Interviewer: The target is a superoxide dismutase from Halanaerobiaceae: MAVEPKIFNFDDVKGISENQLNQHYQLYLGYINSLENIMTTLSTEEQTNYEYRGLKEGETYSLDGIVLHELYFANLGQTNVNPARELIWLINRDFGNYRNWLNDFMRTARVARGWAVLAYDYRDESLHNIMQNAHNVGVVWHAWPLLVLDVYEHAYMIDFGINKERYLGVFKQNIDWSIVNKRFYSLSPINL

The starting nanobody, numbered sequentially along its chain, is: QVKLQESGGGLVQPGESLTLSCAVSVRTIDFAAMGWYRQAPGKQREMVASIIRNFFKLYLDSVKGRFTVSRDNTKNTVKLQMNSLKPEDTAIYYCNAVGLRGDEIYDYWGQGTQVTVSS

Predicted starting complex, target first:
Amino acid sequence: MAVEPKIFNFDDVKGISENQLNQHYQLYLGYINSLENIMTTLSTEEQTNYEYRGLKEGETYSLDGIVLHELYFANLGQTNVNPARELIWLINRDFGNYRNWLNDFMRTARVARGWAVLAYDYRDESLHNIMQNAHNVGVVWHAWPLLVLDVYEHAYMIDFGINKERYLGVFKQNIDWSIVNKRFYSLSPINL
Amino acid sequence: QVKLQESGGGLVQPGESLTLSCAVSVRTIDFAAMGWYRQAPGKQREMVASIIRNFFKLYLDSVKGRFTVSRDNTKNTVKLQMNSLKPEDTAIYYCNAVGLRGDEIYDYWGQGTQVTVSS
């Protein structure tokens, strides 16, 4: 199984260094390589059940690592684009107002060990801020991600050290709403 | 040039129904959302209903259950069925469409149609 890496332009990202972003991108490429190795091993070698369990856990860790990093890199950038009016309407309905949503999102990010994700939940037809403590822990299968924030230490340690709060502040300045709006307007009917 | 043309407004009595229709002049734009906003005298424009693609319907709480939004993607039209009309529904109703072109999002508005529900 071959996974083509996505290419990202970080020119519009402010307050996160090129070195931090490029090393983070190299880690993303590592998840692609890991997935390819796991799939090759699964297809060409016999495993004990113990080994098979380890490969299956690694499979989802790598798959979700790829997808989440792609979503995160895509929604980074300082742009002049505002959140879509219909998205704001849903934020107001589900969180009371934009400030309440943002405060809850940042609180979710503070306590997360891996990711904070704003998602549309097809089952209850509402927005949620989802916490993930690993790439493959806390995934909600009936929810569509709109805004993705990486809070693994690898996302910020080069530039920010242990100062997660400063990283979160910089991330708030780098939400590319054009990408978030495109995800929102591209929501498809539930494939049932 | 994209033009949105509303029709179907008018004067009605409480409890009566109206159907608003809006036609969009071009078919080459991917319209992600189409909907209806209203503005009463001295008030800010508010969303009444929006339909995102063919499935996600959003309604103002005060009209939920009385109003139904629908769209026909083959004709690029959006309709608002307004049942059980009340005097507080009196406003100018504006058609809105949100178009996607590549990475850009475009916002289009009609000129409005008056709906008056006698008190």

Where does it sit?

Designer: On the target's helical residues Arg85, Glu86, Trp89 and Leu90, another helical stretch around Tyr185, and nearby Tyr120 and Pro189. Every structure and outcome here is a computed prediction, with nothing measured experimentally.

Interviewer: With that nanobody as the reference, take Asn96→Asp + Asp103→Trp in CDR3. Asn96 hydrogen-bonds to the target's Arg85, and Asp103 pairs with its Lys182.

Designer: Predicted affinity holds steady. Asp96 forms a salt bridge with Arg85 but sits near negative Glu86, while Trp103 trades its salt bridge for packing on Ser178, Ile179 and Lys182. Gains and losses may cancel.

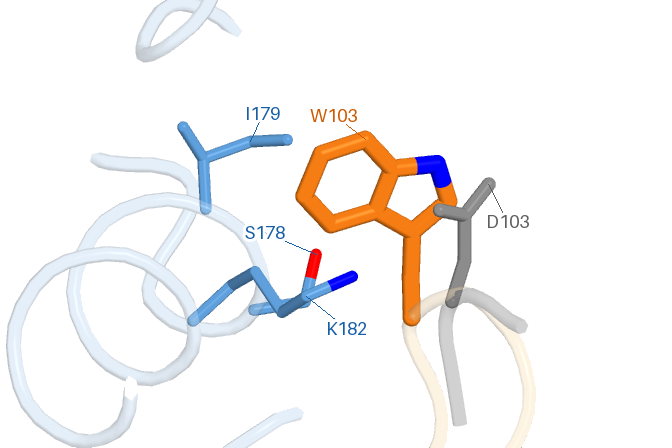
Asp103→Trp beside Ser178, Ile179 and Lys182, with old side chains gray, new ones orange and target residues blue. The close-ups each come from a single predicted structure, whose polar contacts are dashed; only those that persist from model to model count as bonds in the text.

Interviewer: What about Ile52→Lys + Val98→Tyr? Ile52, in CDR2, rests on the target's Glu86 and Phe184, and Val98 on Tyr185.

Designer: These are expected to reduce affinity. No reliable binding arrangement emerges, so new contacts are unknown. Burying a charge or enlarging position 98 could be responsible.

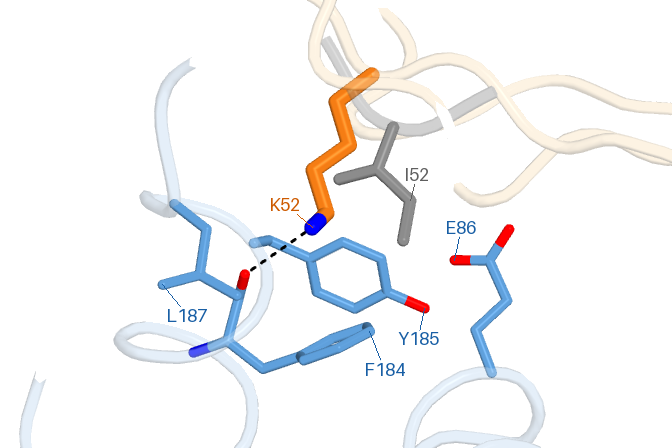
Ile52→Lys near Glu86 and Phe184.

Interviewer: And Ser50→Asn + Asn96→Tyr? Ser50 grazes the target's Glu86, while Asn96 bonds to Arg85.

Designer: Predicted affinity is about the same. The model cannot place this design with confidence, so contacts offer no explanation.

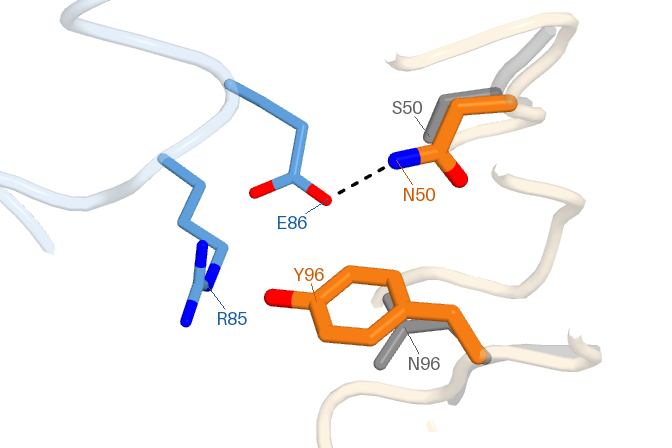
Ser50→Asn + Asn96→Tyr near Arg85 and Glu86.

Interviewer: Arg53 hydrogen-bonds to the backbone of the target's Tyr185, and Ile105 lies against Asn181 and Tyr185. How does Arg53→Leu + Ile105→Leu fare?

Designer: Predicted affinity decreases, and placement is uncertain. Leucine's side chain cannot make arginine's hydrogen bond, though either substitution might be responsible.

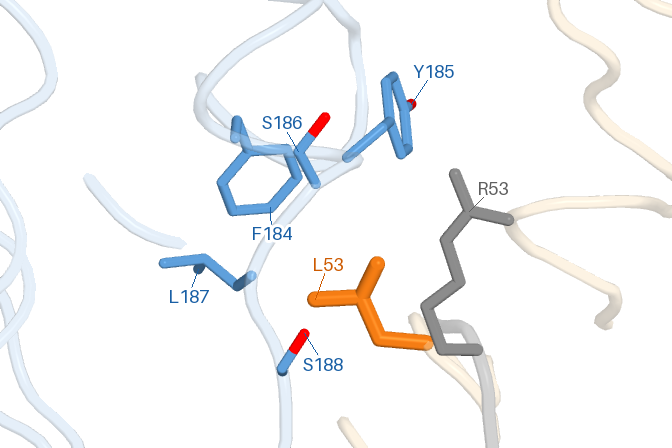
Arg53→Leu near Tyr185 and Leu187.

Interviewer: Consider Ala32→Pro + Phe56→Leu. Ala32, in CDR1, touches the target's Tyr185, and Phe56 touches Tyr120.

Designer: Predicted affinity increases greatly, making this the reference. Pro32 stays on Tyr185, Leu56 meets Leu90 and Phe184, and the binder's Phe55 gains Tyr120. Proline may stiffen its loop, and the smaller leucine may let the hydrophobic groups settle together, but their contributions cannot be separated.

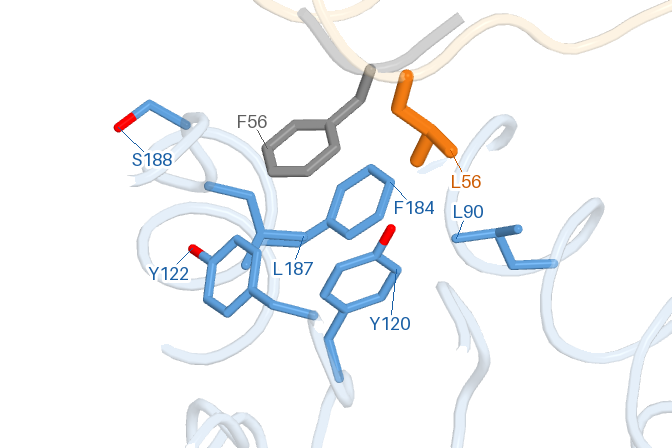
Phe56→Leu among Leu90, Tyr120 and Phe184.

Interviewer: What does Arg53→Tyr do alone, given arginine's bond to the target's Tyr185 backbone?

Designer: It is expected to reduce affinity. Tyr53 loses that bond and only brushes Tyr185. A rigid, neutral ring seems a poor replacement for a flexible, positive chain.

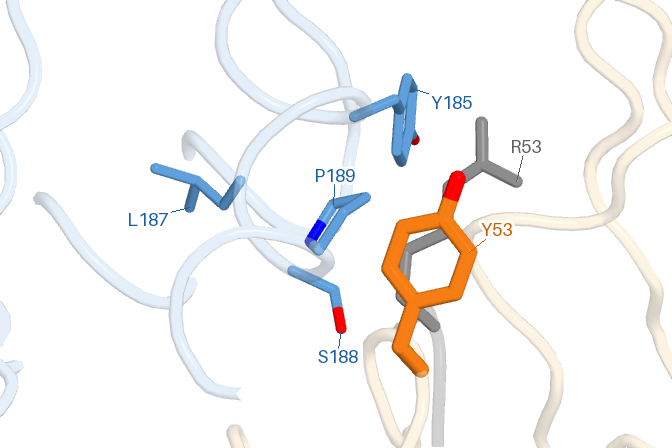
Arg53→Tyr near Tyr185 and Pro189.

Interviewer: How about Asp103→Asn + Ile105→Asn? Asp103 pairs with the target's Lys182, and Ile105 covers Asn181 and Tyr185.

Designer: There is little change in predicted affinity. Asn103 gives up the salt bridge, and Asn105 keeps Tyr185 but loses Asn181. This part of CDR3 appears tolerant.

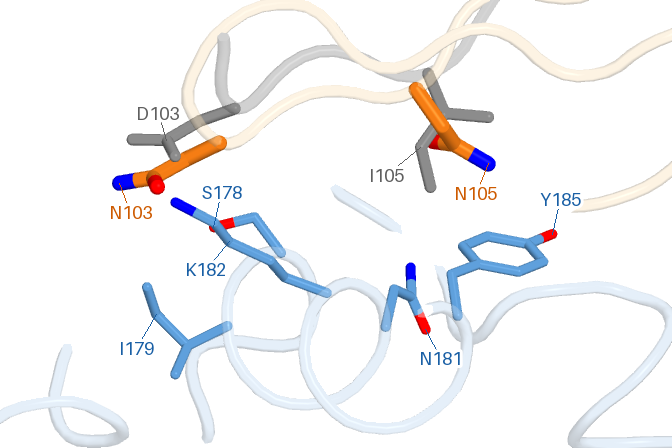
Asp103→Asn + Ile105→Asn near Lys182 and Tyr185.

Interviewer: Take Leu58→Phe + Val98→Asn. Leu58, in CDR2, lies across the target's Glu86, Trp89 and Leu90, and Val98 against Tyr185.

Designer: Predicted affinity decreases, although Phe58 keeps those partners and Asn98 hydrogen-bonds to Tyr185. The binder's Leu60 loses Trp89. That bond may not repay the lost hydrophobic packing at 98, or Phe58 may crowd its neighbors.

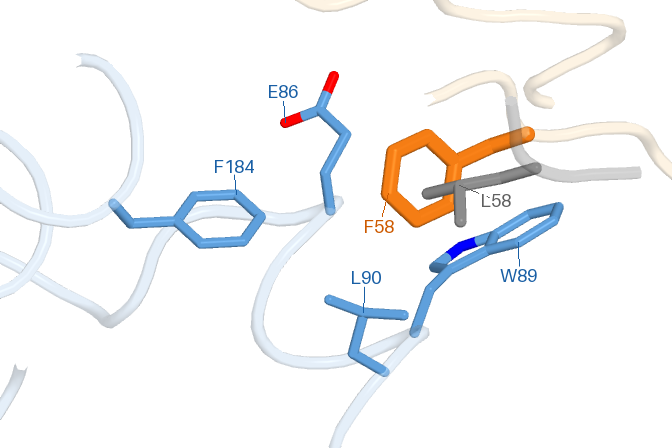
Leu58→Phe beside Glu86, Trp89 and Leu90.

Interviewer: And Val98→Phe + Asp107→Tyr? Val98 contacts the target's Tyr185, and Asp107 forms a salt bridge with Arg85.

Designer: This pair is expected to reduce affinity sharply, and no dependable complex is modelled. Removing the charge partner for Arg85 and adding two bulky rings are both plausible causes.

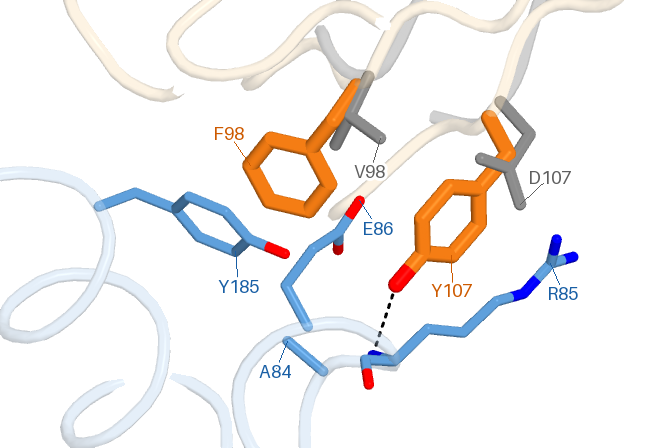
Val98→Phe + Asp107→Tyr near Arg85 and Tyr185.

Interviewer: What happens with Arg53→Lys, at that bond to the target's Tyr185 backbone?

Designer: Predicted affinity is essentially unchanged. Lys53 lacks the bond and leans on Ser186. Since tyrosine does worse, a long, positive side chain may matter more than that particular bond.

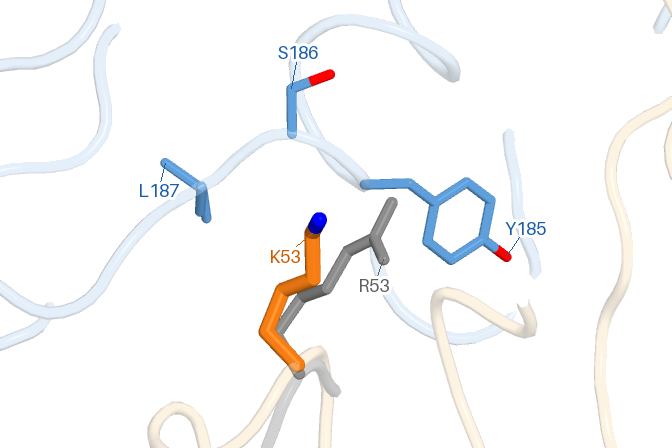
Arg53→Lys near Tyr185 and Ser186.

Interviewer: Consider Leu58→Lys + Leu100→Phe. Leu58 meets the target's Glu86, Trp89 and Leu90, while Leu100 now only skims Tyr185.

Designer: Predicted affinity decreases. Phe100 gains packing on Lys182 and Tyr185, but Lys58 retains only Trp89, which the binder's Leu60 loses. A charge probably suits this largely hydrophobic patch poorly.

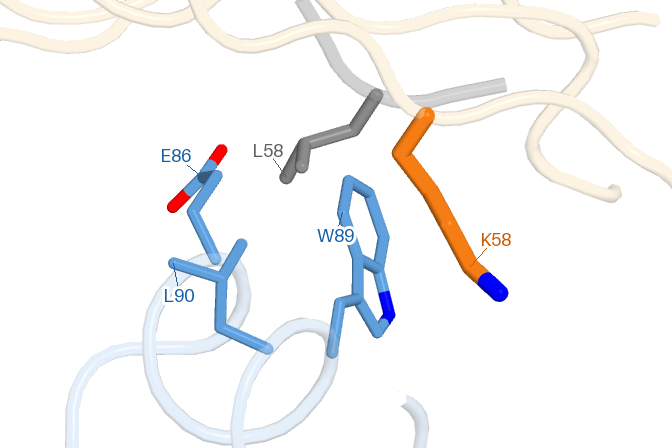
Leu58→Lys beside Glu86, Trp89 and Leu90.

Interviewer: How does Phe55→Met + Leu56→Tyr compare? Phe55 spans the target's Tyr120, Tyr122 and Leu187 through Pro189, and Leu56 touches Leu90 and Phe184.

Designer: It is expected to reduce affinity. Met55 loses Tyr120 and Leu187, while Tyr56 leaves its partners for Tyr120. That resembles the starting arrangement, so a ring at 56 may displace its neighbor.

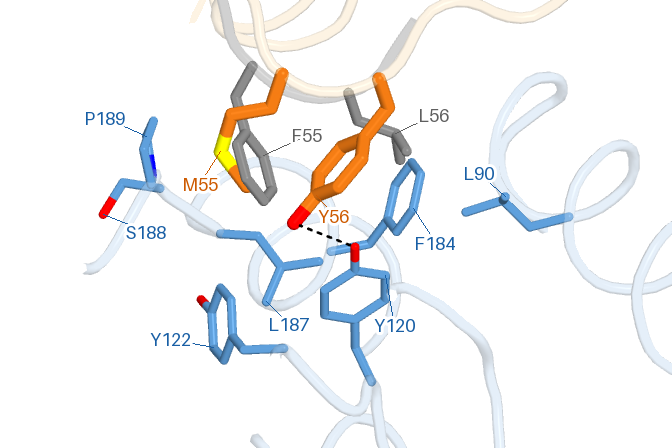
Phe55→Met + Leu56→Tyr among Leu90, Tyr120 and Pro189.

Interviewer: And Phe55→Val alone, on that same target surface from Tyr120 to Pro189?

Designer: Predicted affinity stays level. Val55 loses Tyr120 but keeps Tyr122 and Leu187 through Pro189. A smaller hydrophobic group seems sufficient, though the reference keeps phenylalanine.

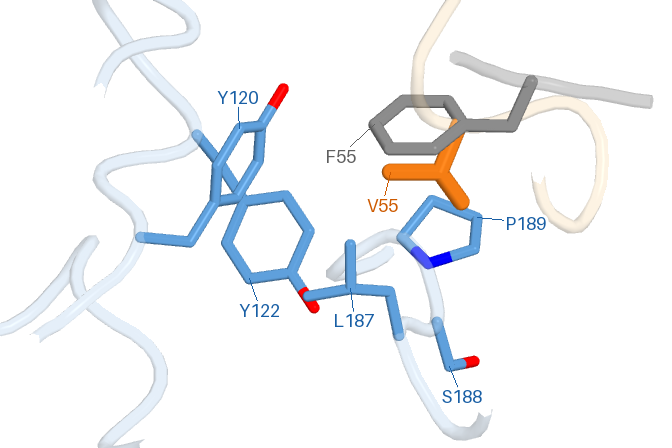
Phe55→Val beside Tyr120, Tyr122 and Pro189.

Interviewer: Take Ile52→Leu + Val98→Ile. Ile52 sits on the target's Glu86 and Phe184, and Val98 on Tyr185.

Designer: Together they are expected to enhance affinity, and both enter the reference. Each keeps its partners. The binder's Ser50 gains a hydrogen bond to Glu86 and Tyr37 packs against Arg85, although Leu56 loses Phe184. Modest reshaping that preserves hydrophobic character may improve the fit.

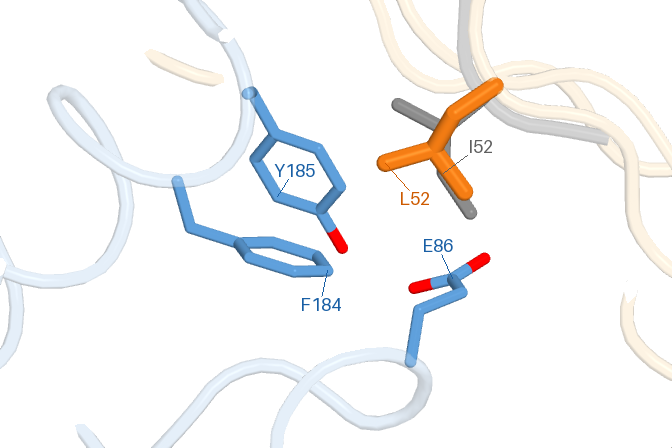
Ile52→Leu beside Glu86, Phe184 and Tyr185.

Interviewer: What about Phe55→Ser + Ile98→Met? Phe55 covers the target's Tyr120, Tyr122 and Leu187 through Pro189, and Ile98 meets Tyr185.

Designer: Predicted affinity decreases steeply, with no convincing placement. Small, polar serine may leave hydrophobic surface uncovered, and flexible methionine may fit less snugly than branched isoleucine.

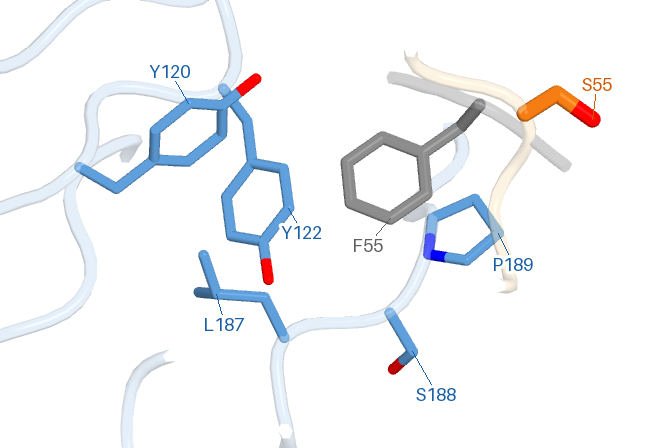
Phe55→Ser laid onto the earlier design's pose, near Tyr120 and Pro189.

Interviewer: Consider Leu52→Phe + Arg53→Asn. Leu52 touches the target's Glu86 and Phe184. Arg53 now bonds to the Tyr185 and Leu187 backbones and rests on Pro189.

Designer: These are expected to reduce affinity. Phe52 adds Tyr185, but Asn53 keeps only the Leu187 bond, and the binder's Ser50 loses its bond to Glu86. Extra bulk at 52 or lost reach and charge at 53 could explain it.

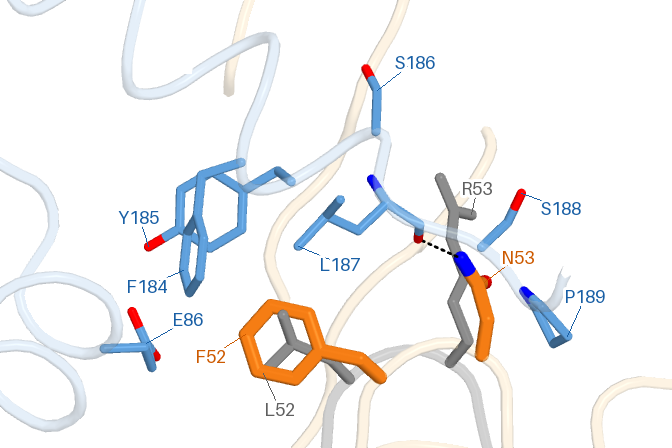
Leu52→Phe + Arg53→Asn near Phe184, Tyr185 and Leu187.

Interviewer: And Tyr59→Leu? This CDR2 tyrosine has only a glancing contact with the target's Trp89.

Designer: Predicted affinity increases, so this becomes the reference. Leu59 is just as marginal against Trp89, and the contacts do not explain the gain.

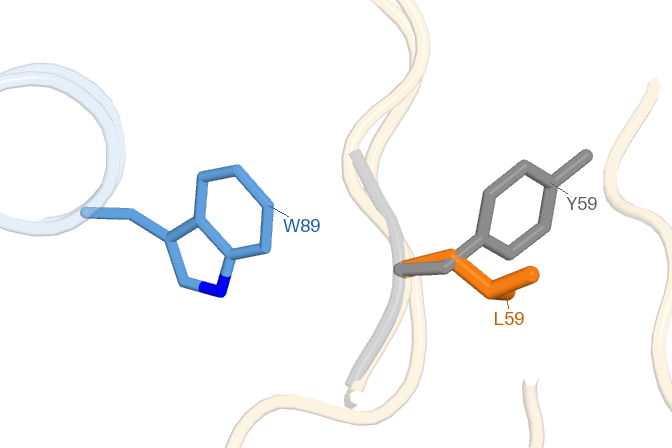
Tyr59→Leu near Trp89.

Interviewer: How about Leu52→Tyr + Leu59→Tyr? Leu52 lies on the target's Glu86 and Phe184, and Leu59 grazes Trp89.

Designer: There is a large decrease in predicted affinity. Tyr52 hydrogen-bonds to the Phe184, Tyr185 and Leu187 backbones but leaves Glu86. The binder's Ala33 loses Tyr185, and its Met47 loses Arg85. The ring may push the surfaces out of register, though restoring Tyr59 also undoes a favorable substitution.

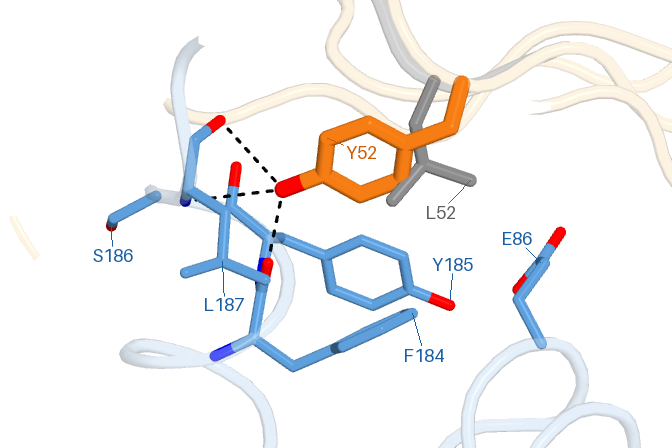
Leu52→Tyr among Glu86, Phe184, Tyr185 and Leu187.

Interviewer: Which design comes out best overall?

Designer: The one carrying Ala32→Pro + Ile52→Leu + Phe56→Leu + Tyr59→Leu + Val98→Ile. Its predicted affinity is far above the starting nanobody's, and its modelled interface is moderately confident. Its sequence is: QVKLQESGGGLVQPGESLTLSCAVSVRTIDFPAMGWYRQAPGKQREMVASILRNFLKLLLDSVKGRFTVSRDNTKNTVKLQMNSLKPEDTAIYYCNAIGLRGDEIYDYWGQGTQVTVSS

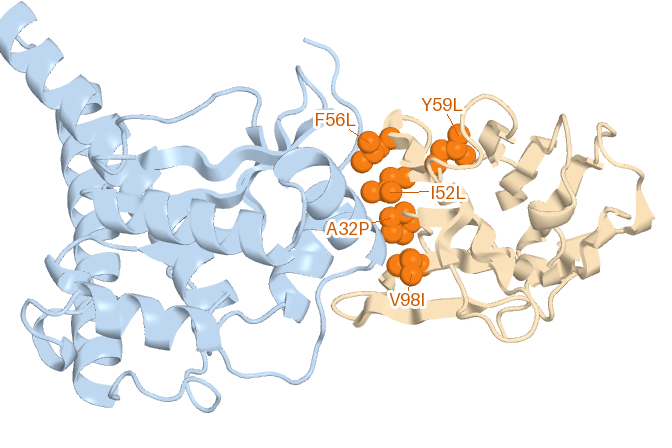
The final complex, with the target pale blue, the binder pale orange and side chains differing from the start as orange spheres.

Interviewer: What does this target want from a binder?

Designer: The predictions favor compact hydrophobic side chains around the target's aromatic residues: the binder's Pro32, Ala33 and Ile98 on Tyr185, Leu52 on Phe184, and Met47 and Leu58 on Trp89. Position 55 takes phenylalanine or valine against the loop bearing Pro189, and leucine is preferred at 56 and 59.

Polar partners complete the interface. The binder's Tyr37, Asn96 and Asp107 engage the target's Arg85, Ser50 bonds to Glu86, and position 53 favors arginine or lysine. Positions 103 and 105 look more forgiving.

The predictions argue against rings at 52, 56 and 98, charges at 52 and 58, serine at 55, and removing Asp107, though that evidence comes from paired substitutions. An added hydrogen bond alone is no assurance of higher predicted affinity.